# Design review: an antibody Fv against a Thalassotalea TusA-related sulfurtransferase

The starting design is an antibody Fv that sits across the strands and adjoining loops of a TusA-related sulfurtransferase from Thalassotalea.

Target: MSILVWVYAMEYRYDGTQEKCPLPLVKTRVILNKMAQGDRCWVLLSDGGSKSDIPRYLKRKQIPHTITTLENNNIEIVITR

Starting design: VH: QVQLVESGGGVVQPGRSLRLSCAASGFTFSSYKMHWVRQAPGKGLEWVAVIWPDGNNKYYTDSVKGRFTISRDNSKNTLYLQMNTLRAEDTAVYYCARSEYGGFIITPRGMDVWGKGTTVTVSS VL: DIQMTQSPSSLSASVGDRVTITCRASQSIGRSLNWYQQKPGKAPKLLIYAASKLQSGVPSRFSGSGSGTDFTLTISSLQPEDFATYYCQQESWTKWTFGGGTKVEIK

The two are predicted to dock like this:
């Protein structure tokens, strides 16, 4: 039994505010493909297309996530595998 | 070497304004997020504001929203805090600090370099 | 908003003691938790980042653990120079919230 499986759940952070649709969705999918069960990802978005597309993708794939709207209209998405 | 130096503190009356500066040297200023953190006399640390490397993203603690403006001039390696409508509870030592800004996948890195602080006193 | 509850607010310990300080977040922050040391009249100094990673130049007697909501800073053998106030701090995009601090006194 390896204690490392419990202790080393990976946490990813992606600042997508410097990029426009479709690049944030592409990069989010890259991270999702790396994520094991129990891993989390925080994604920060500003682009209107990405703010629509990424939640829609996550919902369609039934990937658990929460969305918080920030004071400057950016959104933070916390994704759990 | 890597250095942050705050200036612009002083004694002011409530309702007045004050502008703090933080001069950076010894590193590529434009690659870092910059912060203001304050500490009231005998109290703990309170984060005030952050600004992204390009100046486009800014976030503030609730008690200063609408009154304080963080800004930066990357050509002068200088961080600013414009403090308007000052109140007694804004009395504190104000520190500037940097934190790394990563690329595609970012690990939290904290605030690794701090200035020595500048004192702001708001009193009648 | 994420609130950080740090305990104890103060403690007294002898040189050589194992000291444990805890920090609780009001919601999960993953491993986005940093620890700082502050001596009187000085700026804070980063000790631990990403919950458990030791900053360069920090003695190995300092260690951090935890993820999610519960985090611990441990000093394995307290030294006279460790007499300071310790702060935890969560790191998010929009808020960089500090805990209330733990003052560590020798004796």

All structures and outcomes here are computed predictions, with no assay behind them. Binder residues carry H: or L: for the heavy or light chain, and target residues have no prefix. Numbering runs sequentially along each chain.

CDR-H3 lies along the target's Y12–D15 strand, with H:Y101 hydrogen-bonded to D15 and H:F104 against Y14 and the helix residues K27, V30 and I31. In CDR-H2, H:W52 bonds to D15, H:N57 bonds to T17 and N74, and H:Y59 rests on L70, E71 and N72. L:W93 covers a patch that includes R13, W42 and L44. Each round edits the baseline, the best design so far.

Round 1. H:Y59L with H:F104W underperforms the starting design in silico. The edits remove the ring on L70 and enlarge the one against Y14 and the helix. The variant cannot be placed reliably, so there are no new contacts to show which edit is responsible.

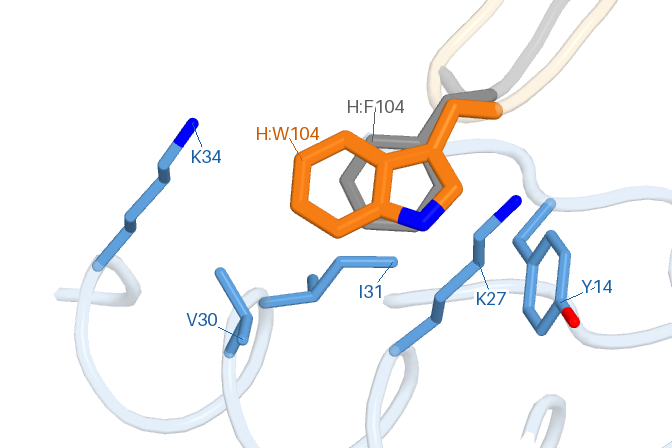
H:F104W near Y14, K27, V30 and I31, with the old side chain gray, the new one orange and target residues blue. These views use one predicted model apiece and draw its polar contacts as dashes; some don't hold up in repeat predictions, and the text doesn't count them.

Round 2. H:G103Q with L:S28D outperforms the baseline by a wide margin in silico, and both edits carry forward. Where glycine has no stable contact, H:Q103 lies against Y14 and D15, pairs backbones with D15, and hydrogen-bonds to E19 and the D15 backbone. L:D28 turns a glancing contact with R40 into a salt bridge. Either edit could contribute.

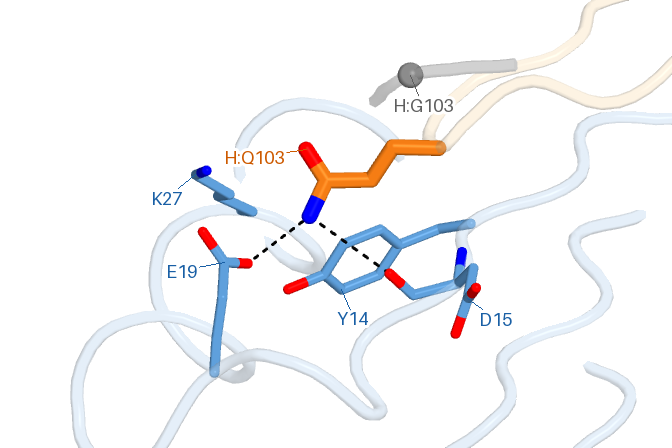
H:G103Q with Y14, D15, E19 and K27.

Round 3. H:P108L outperforms in silico and joins the baseline. Proline touches E11 and R13, while leucine keeps only R13. Other contacts with E11 also go, but H:I106 gains a backbone hydrogen bond to R13 and H:D54 bonds to Q18. Removing the rigid proline may let the loop settle more favorably.

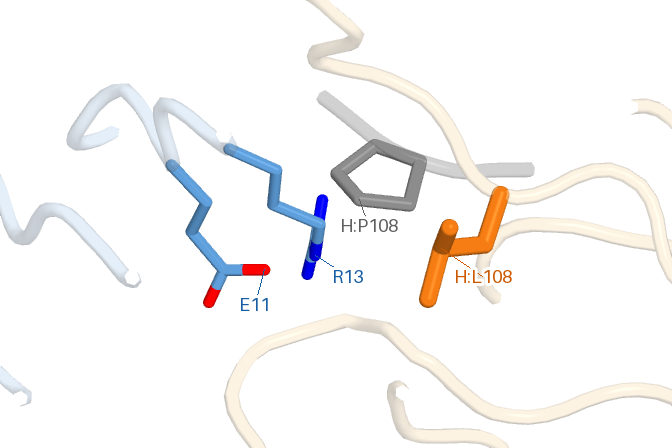
H:P108L beside E11 and R13.

Round 4. Together, H:I106Y and L:R31G underperform in silico. Tyrosine keeps the isoleucine's contacts with M10, Y12 and R13. Glycine gives up the arginine's packing on Y8, and the L:D28 salt bridge to R40 disappears, which suggests that the cost lies in CDR-L1.

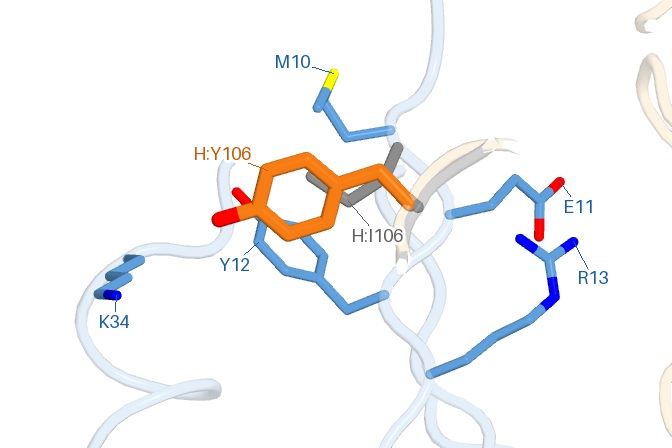
H:I106Y with M10, Y12 and R13.

Round 5. H:D54N performs about level with the baseline in silico and is not kept. Aspartate hydrogen-bonds to Q18, whereas asparagine only grazes it, so that bond appears to matter little.

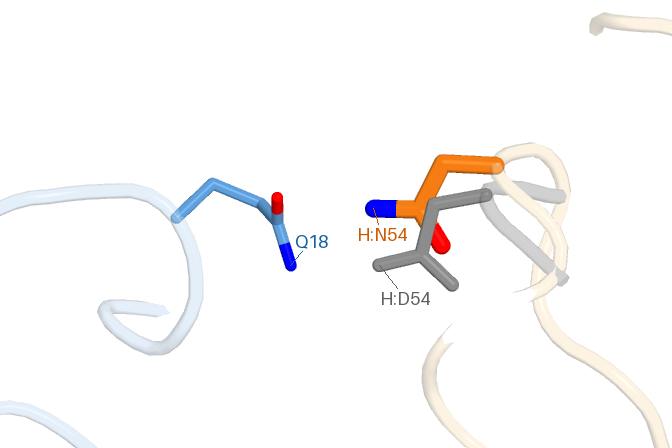
H:D54N beside Q18.

Round 6. H:Q103Y underperforms sharply in silico. Tyrosine keeps the backbone pairing with D15 and reaches K27, but loses the glutamine's other hydrogen bonds and its packing on Y14 and D15. H:I106 also leaves M10 and Y12. A bulky ring seems a poor substitute for a flexible amide here.

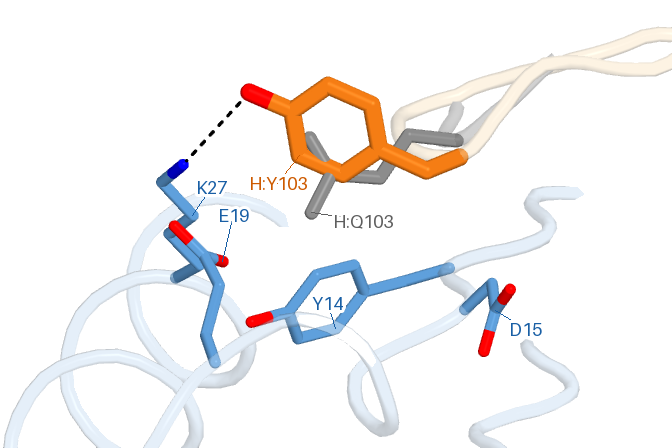
H:Q103Y among Y14, D15, E19 and K27.

Round 7. The pair H:L108Y and L:W93L underperforms in silico. H:Y108 rests on R13 as leucine does. L:L93 retains R13 and W42 but loses the tryptophan's reach to Y14, D15 and L44, and that reduced coverage is the likelier cause.

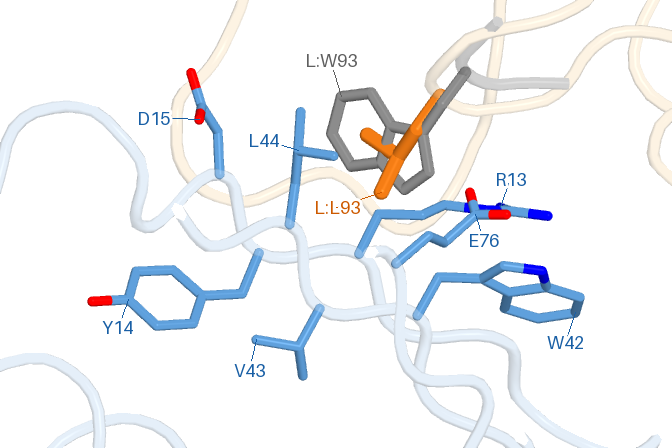
L:W93L with R13, Y14, D15, W42 and L44.

Round 8. The reversion H:Q103G underperforms by a large margin in silico. Glycine only brushes R13 and D15, and the bonds to D15 and E19 vanish. Because L:D28 stays in place, this round isolates the glutamine as a major contributor to the baseline.

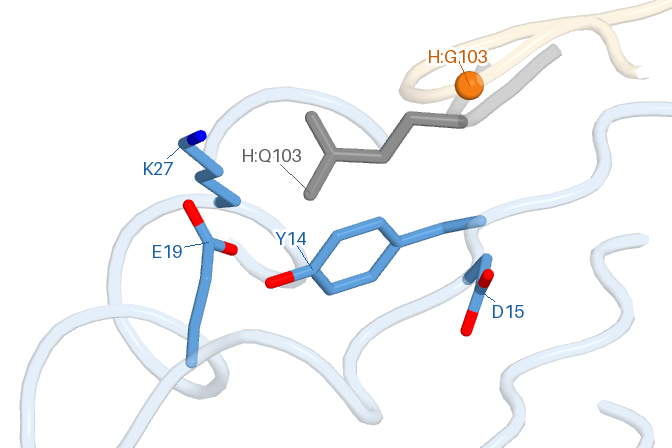
H:Q103G near Y14, D15, E19 and K27.

Round 9. In silico, H:K58N with H:I105Y underperforms heavily. H:K58 and its replacement both sit at the fringe, and H:Y105 keeps the isoleucine's packing and backbone pairing with R13. These contacts do not explain the drop. It may be indirect, since H:Y60 loses its bond to E71, H:I106 its bond to R13, and L:W93 its packing on W42.

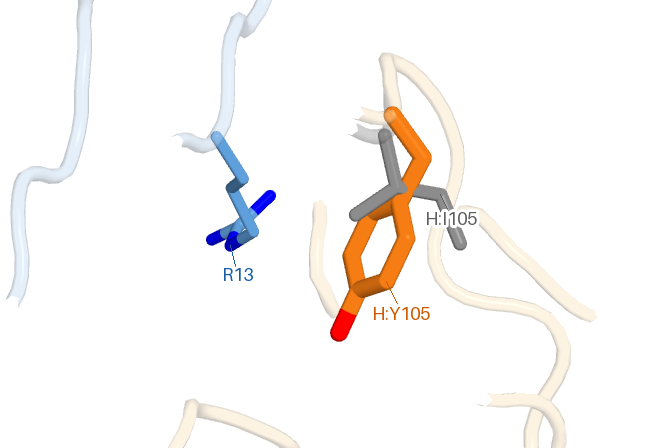
H:I105Y beside R13.

Round 10. Combining H:N57K and H:Y101H underperforms severely in silico. Lysine trades the asparagine's hydrogen bonds to T17, N72 and N74 for a salt bridge with D15 and contact with Q18. Histidine loses the tyrosine's hold on D15, and the binder shifts on the target. The new charge pair apparently cannot replace the original polar network.

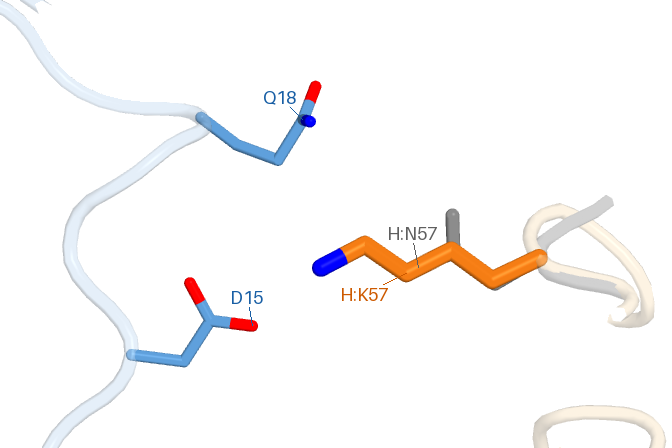
H:N57K with D15 and Q18, the old binder overlaid on the new pose.

Round 11. H:Y101N with L:W93P greatly underperforms in silico. The short asparagine makes no lasting contact where tyrosine bonds to D15. Proline touches R13, W42 and E76 but gives up Y14, D15 and L44. H:Q103 also loses part of its grip on D15, so thinner contact around that residue is a plausible cause.

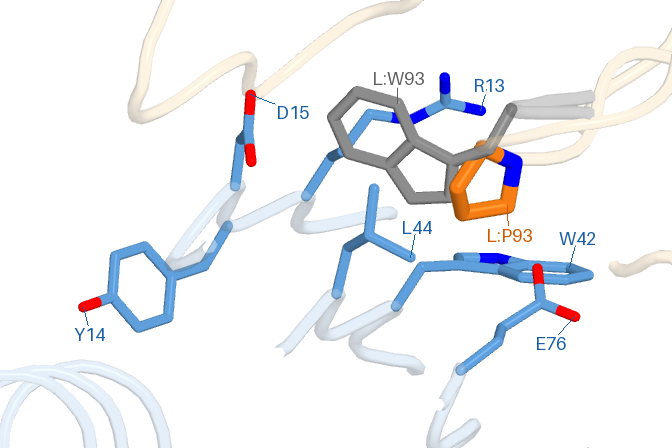
L:W93P with R13, D15, W42, L44 and E76.

Round 12. The set H:D54S, H:Q103T, H:I105V and L:T94I underperforms in silico. Serine leaves Q18, and valine keeps the backbone pairing with R13 but not the packing. H:T103 still pairs with D15 yet seems too short for E19. L:I94 adds contacts with W42, L44 and E76, which apparently do not offset the losses.

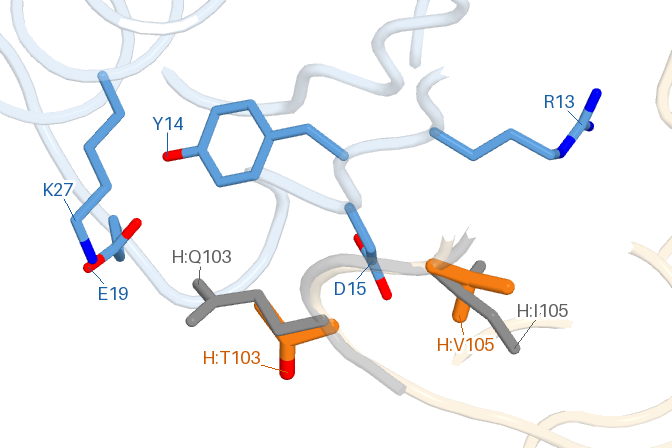
H:Q103T and H:I105V with R13, Y14, D15 and E19.

Round 13. H:W52Y plus H:Y59A underperforms by a wide margin in silico. H:Y52 keeps L44 but loses D15. Alanine gives up the tyrosine's packing along L70–N72 and its bond to N72, and neighboring H:Y60 loses its bond to E71. Lost aromatic surface probably matters, though the two edits cannot be separated.

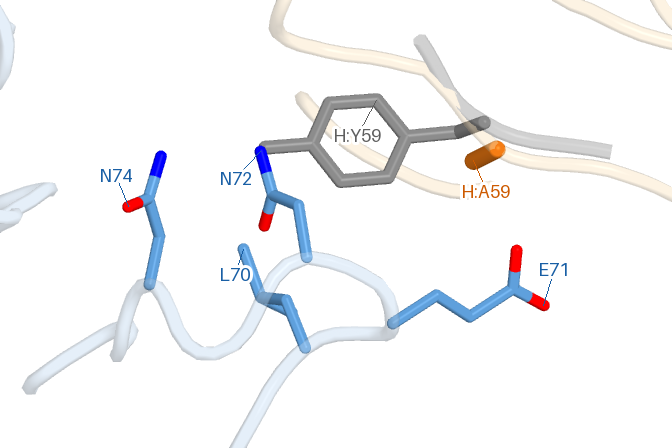
H:Y59A near L70, E71, N72 and N74.

Round 14. With H:F104Q, H:I105N, H:I106E and L:W93I, the design underperforms steeply in silico. The polar CDR-H3 replacements lose packing on K27, I31, R13 and M10, although H:N105 still pairs with the R13 backbone. L:I93 reaches only L44 and E76. The result is consistent with a need for broad nonpolar contact.

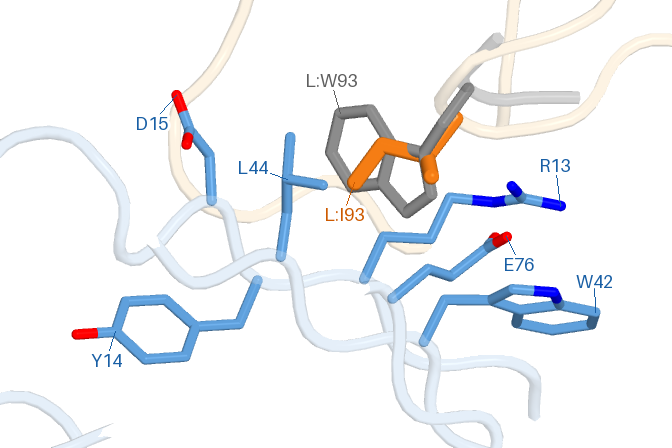
L:W93I with R13, W42, L44 and E76.

Round 15. H:D54S with H:I105L roughly matches the baseline in silico, and neither is kept. Serine loses the bond to Q18, while leucine preserves the backbone pairing with R13 without the isoleucine's packing. Both lost contacts look dispensable.

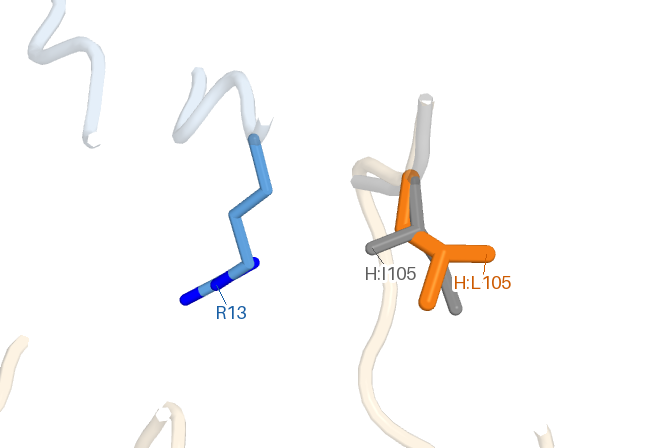
H:I105L next to R13.

Round 16. The combination of H:D54N, L:I29H, L:T94Y and L:K95R outperforms in silico and becomes the baseline. L:Y94 lies against L70 and E76, where threonine only skims L70. L:R95 forms a salt bridge with E71 that lysine does not make. H:N54 keeps the bond to Q18, and L:H29 remains peripheral. Since H:D54N alone is neutral in round 5, the CDR-L3 edits are the likeliest contributors, though neither is tested alone.

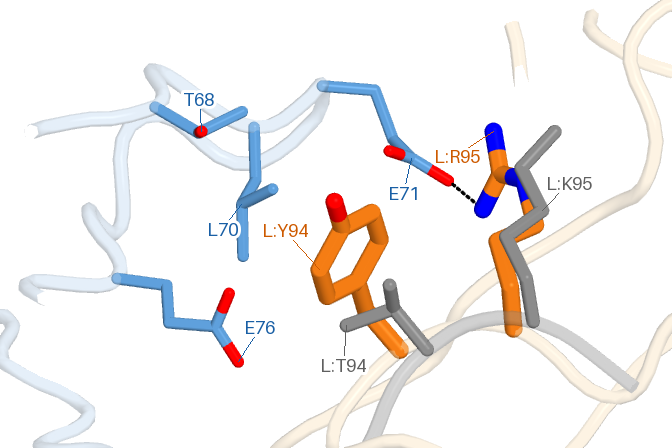
L:T94Y and L:K95R with T68, L70, E71 and E76.

Round 17. H:Y59F comes out about even with the new baseline in silico, so tyrosine stays. Phenylalanine still rests on L70 and E71 but lacks the hydrogen bonds to N72 and N74. The ring appears to matter more than its hydroxyl.

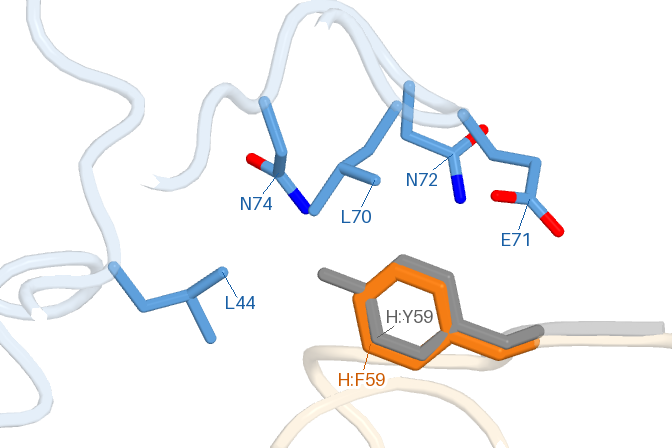
H:Y59F with L70, E71, N72 and N74.

Round 18. H:Y59R with L:Y94F underperforms in silico. L:F94 preserves the packing on L70 and E76, whereas H:R59 scarcely reaches the surface that tyrosine covers. H:W52 also leaves L44, and H:Y60 loses its bond to E71. Loss of the H:Y59 ring is the more likely cause.

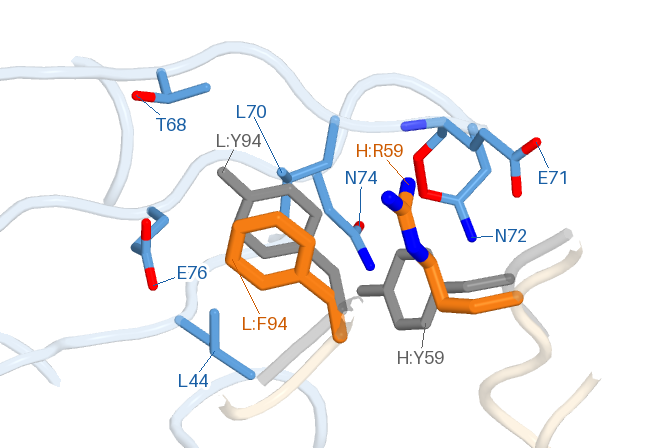
H:Y59R and L:Y94F with L70, E71, N72, N74 and E76.

The best design is the baseline from round 16, which far outperforms the start in silico and has a confidently predicted interface. It carries H:D54N, H:G103Q, H:P108L, L:S28D, L:I29H, L:T94Y and L:K95R.

Final design: VH: QVQLVESGGGVVQPGRSLRLSCAASGFTFSSYKMHWVRQAPGKGLEWVAVIWPNGNNKYYTDSVKGRFTISRDNSKNTLYLQMNTLRAEDTAVYYCARSEYGQFIITLRGMDVWGKGTTVTVSS VL: DIQMTQSPSSLSASVGDRVTITCRASQDHGRSLNWYQQKPGKAPKLLIYAASKLQSGVPSRFSGSGSGTDFTLTISSLQPEDFATYYCQQESWYRWTFGGGTKVEIK

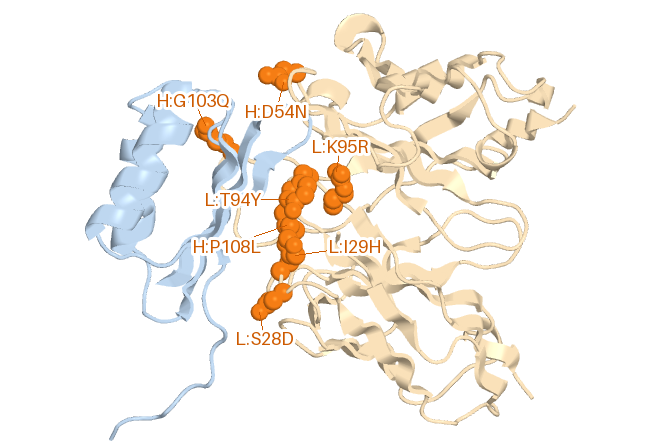
The final complex, with the target pale blue, the binder pale orange and side chains that differ from the start as orange spheres.

The predictions favor a binder that pairs its CDR-H3 backbone with the target strand at R13 and D15 and surrounds D15 with hydrogen-bond partners. The clearest preference is H:Q103, whose long, flexible amide also reaches E19. H:L108 is favored over proline. An aromatic ring suits the L70–E71 surface, where H:Y59 and H:F59 serve about equally.

Evidence from grouped edits is less direct. It favors keeping H:N57 and H:Y101 as polar partners, H:W52 and L:W93 as broad rings near D15 and L44, and H:F104 and H:I106 as nonpolar packing. At the rim, it supports an acid at L:D28 facing R40, arginine at L:R95 facing E71, and a ring at L:Y94 over L70 and E76.

H:D54 tolerates asparagine or serine, and H:I105 tolerates leucine. The predictions argue against glycine or a bulky ring in place of H:Q103 and, more tentatively, against shrinking L:W93 or H:Y101, removing the H:Y59 ring, or making the nonpolar stretch of CDR-H3 polar.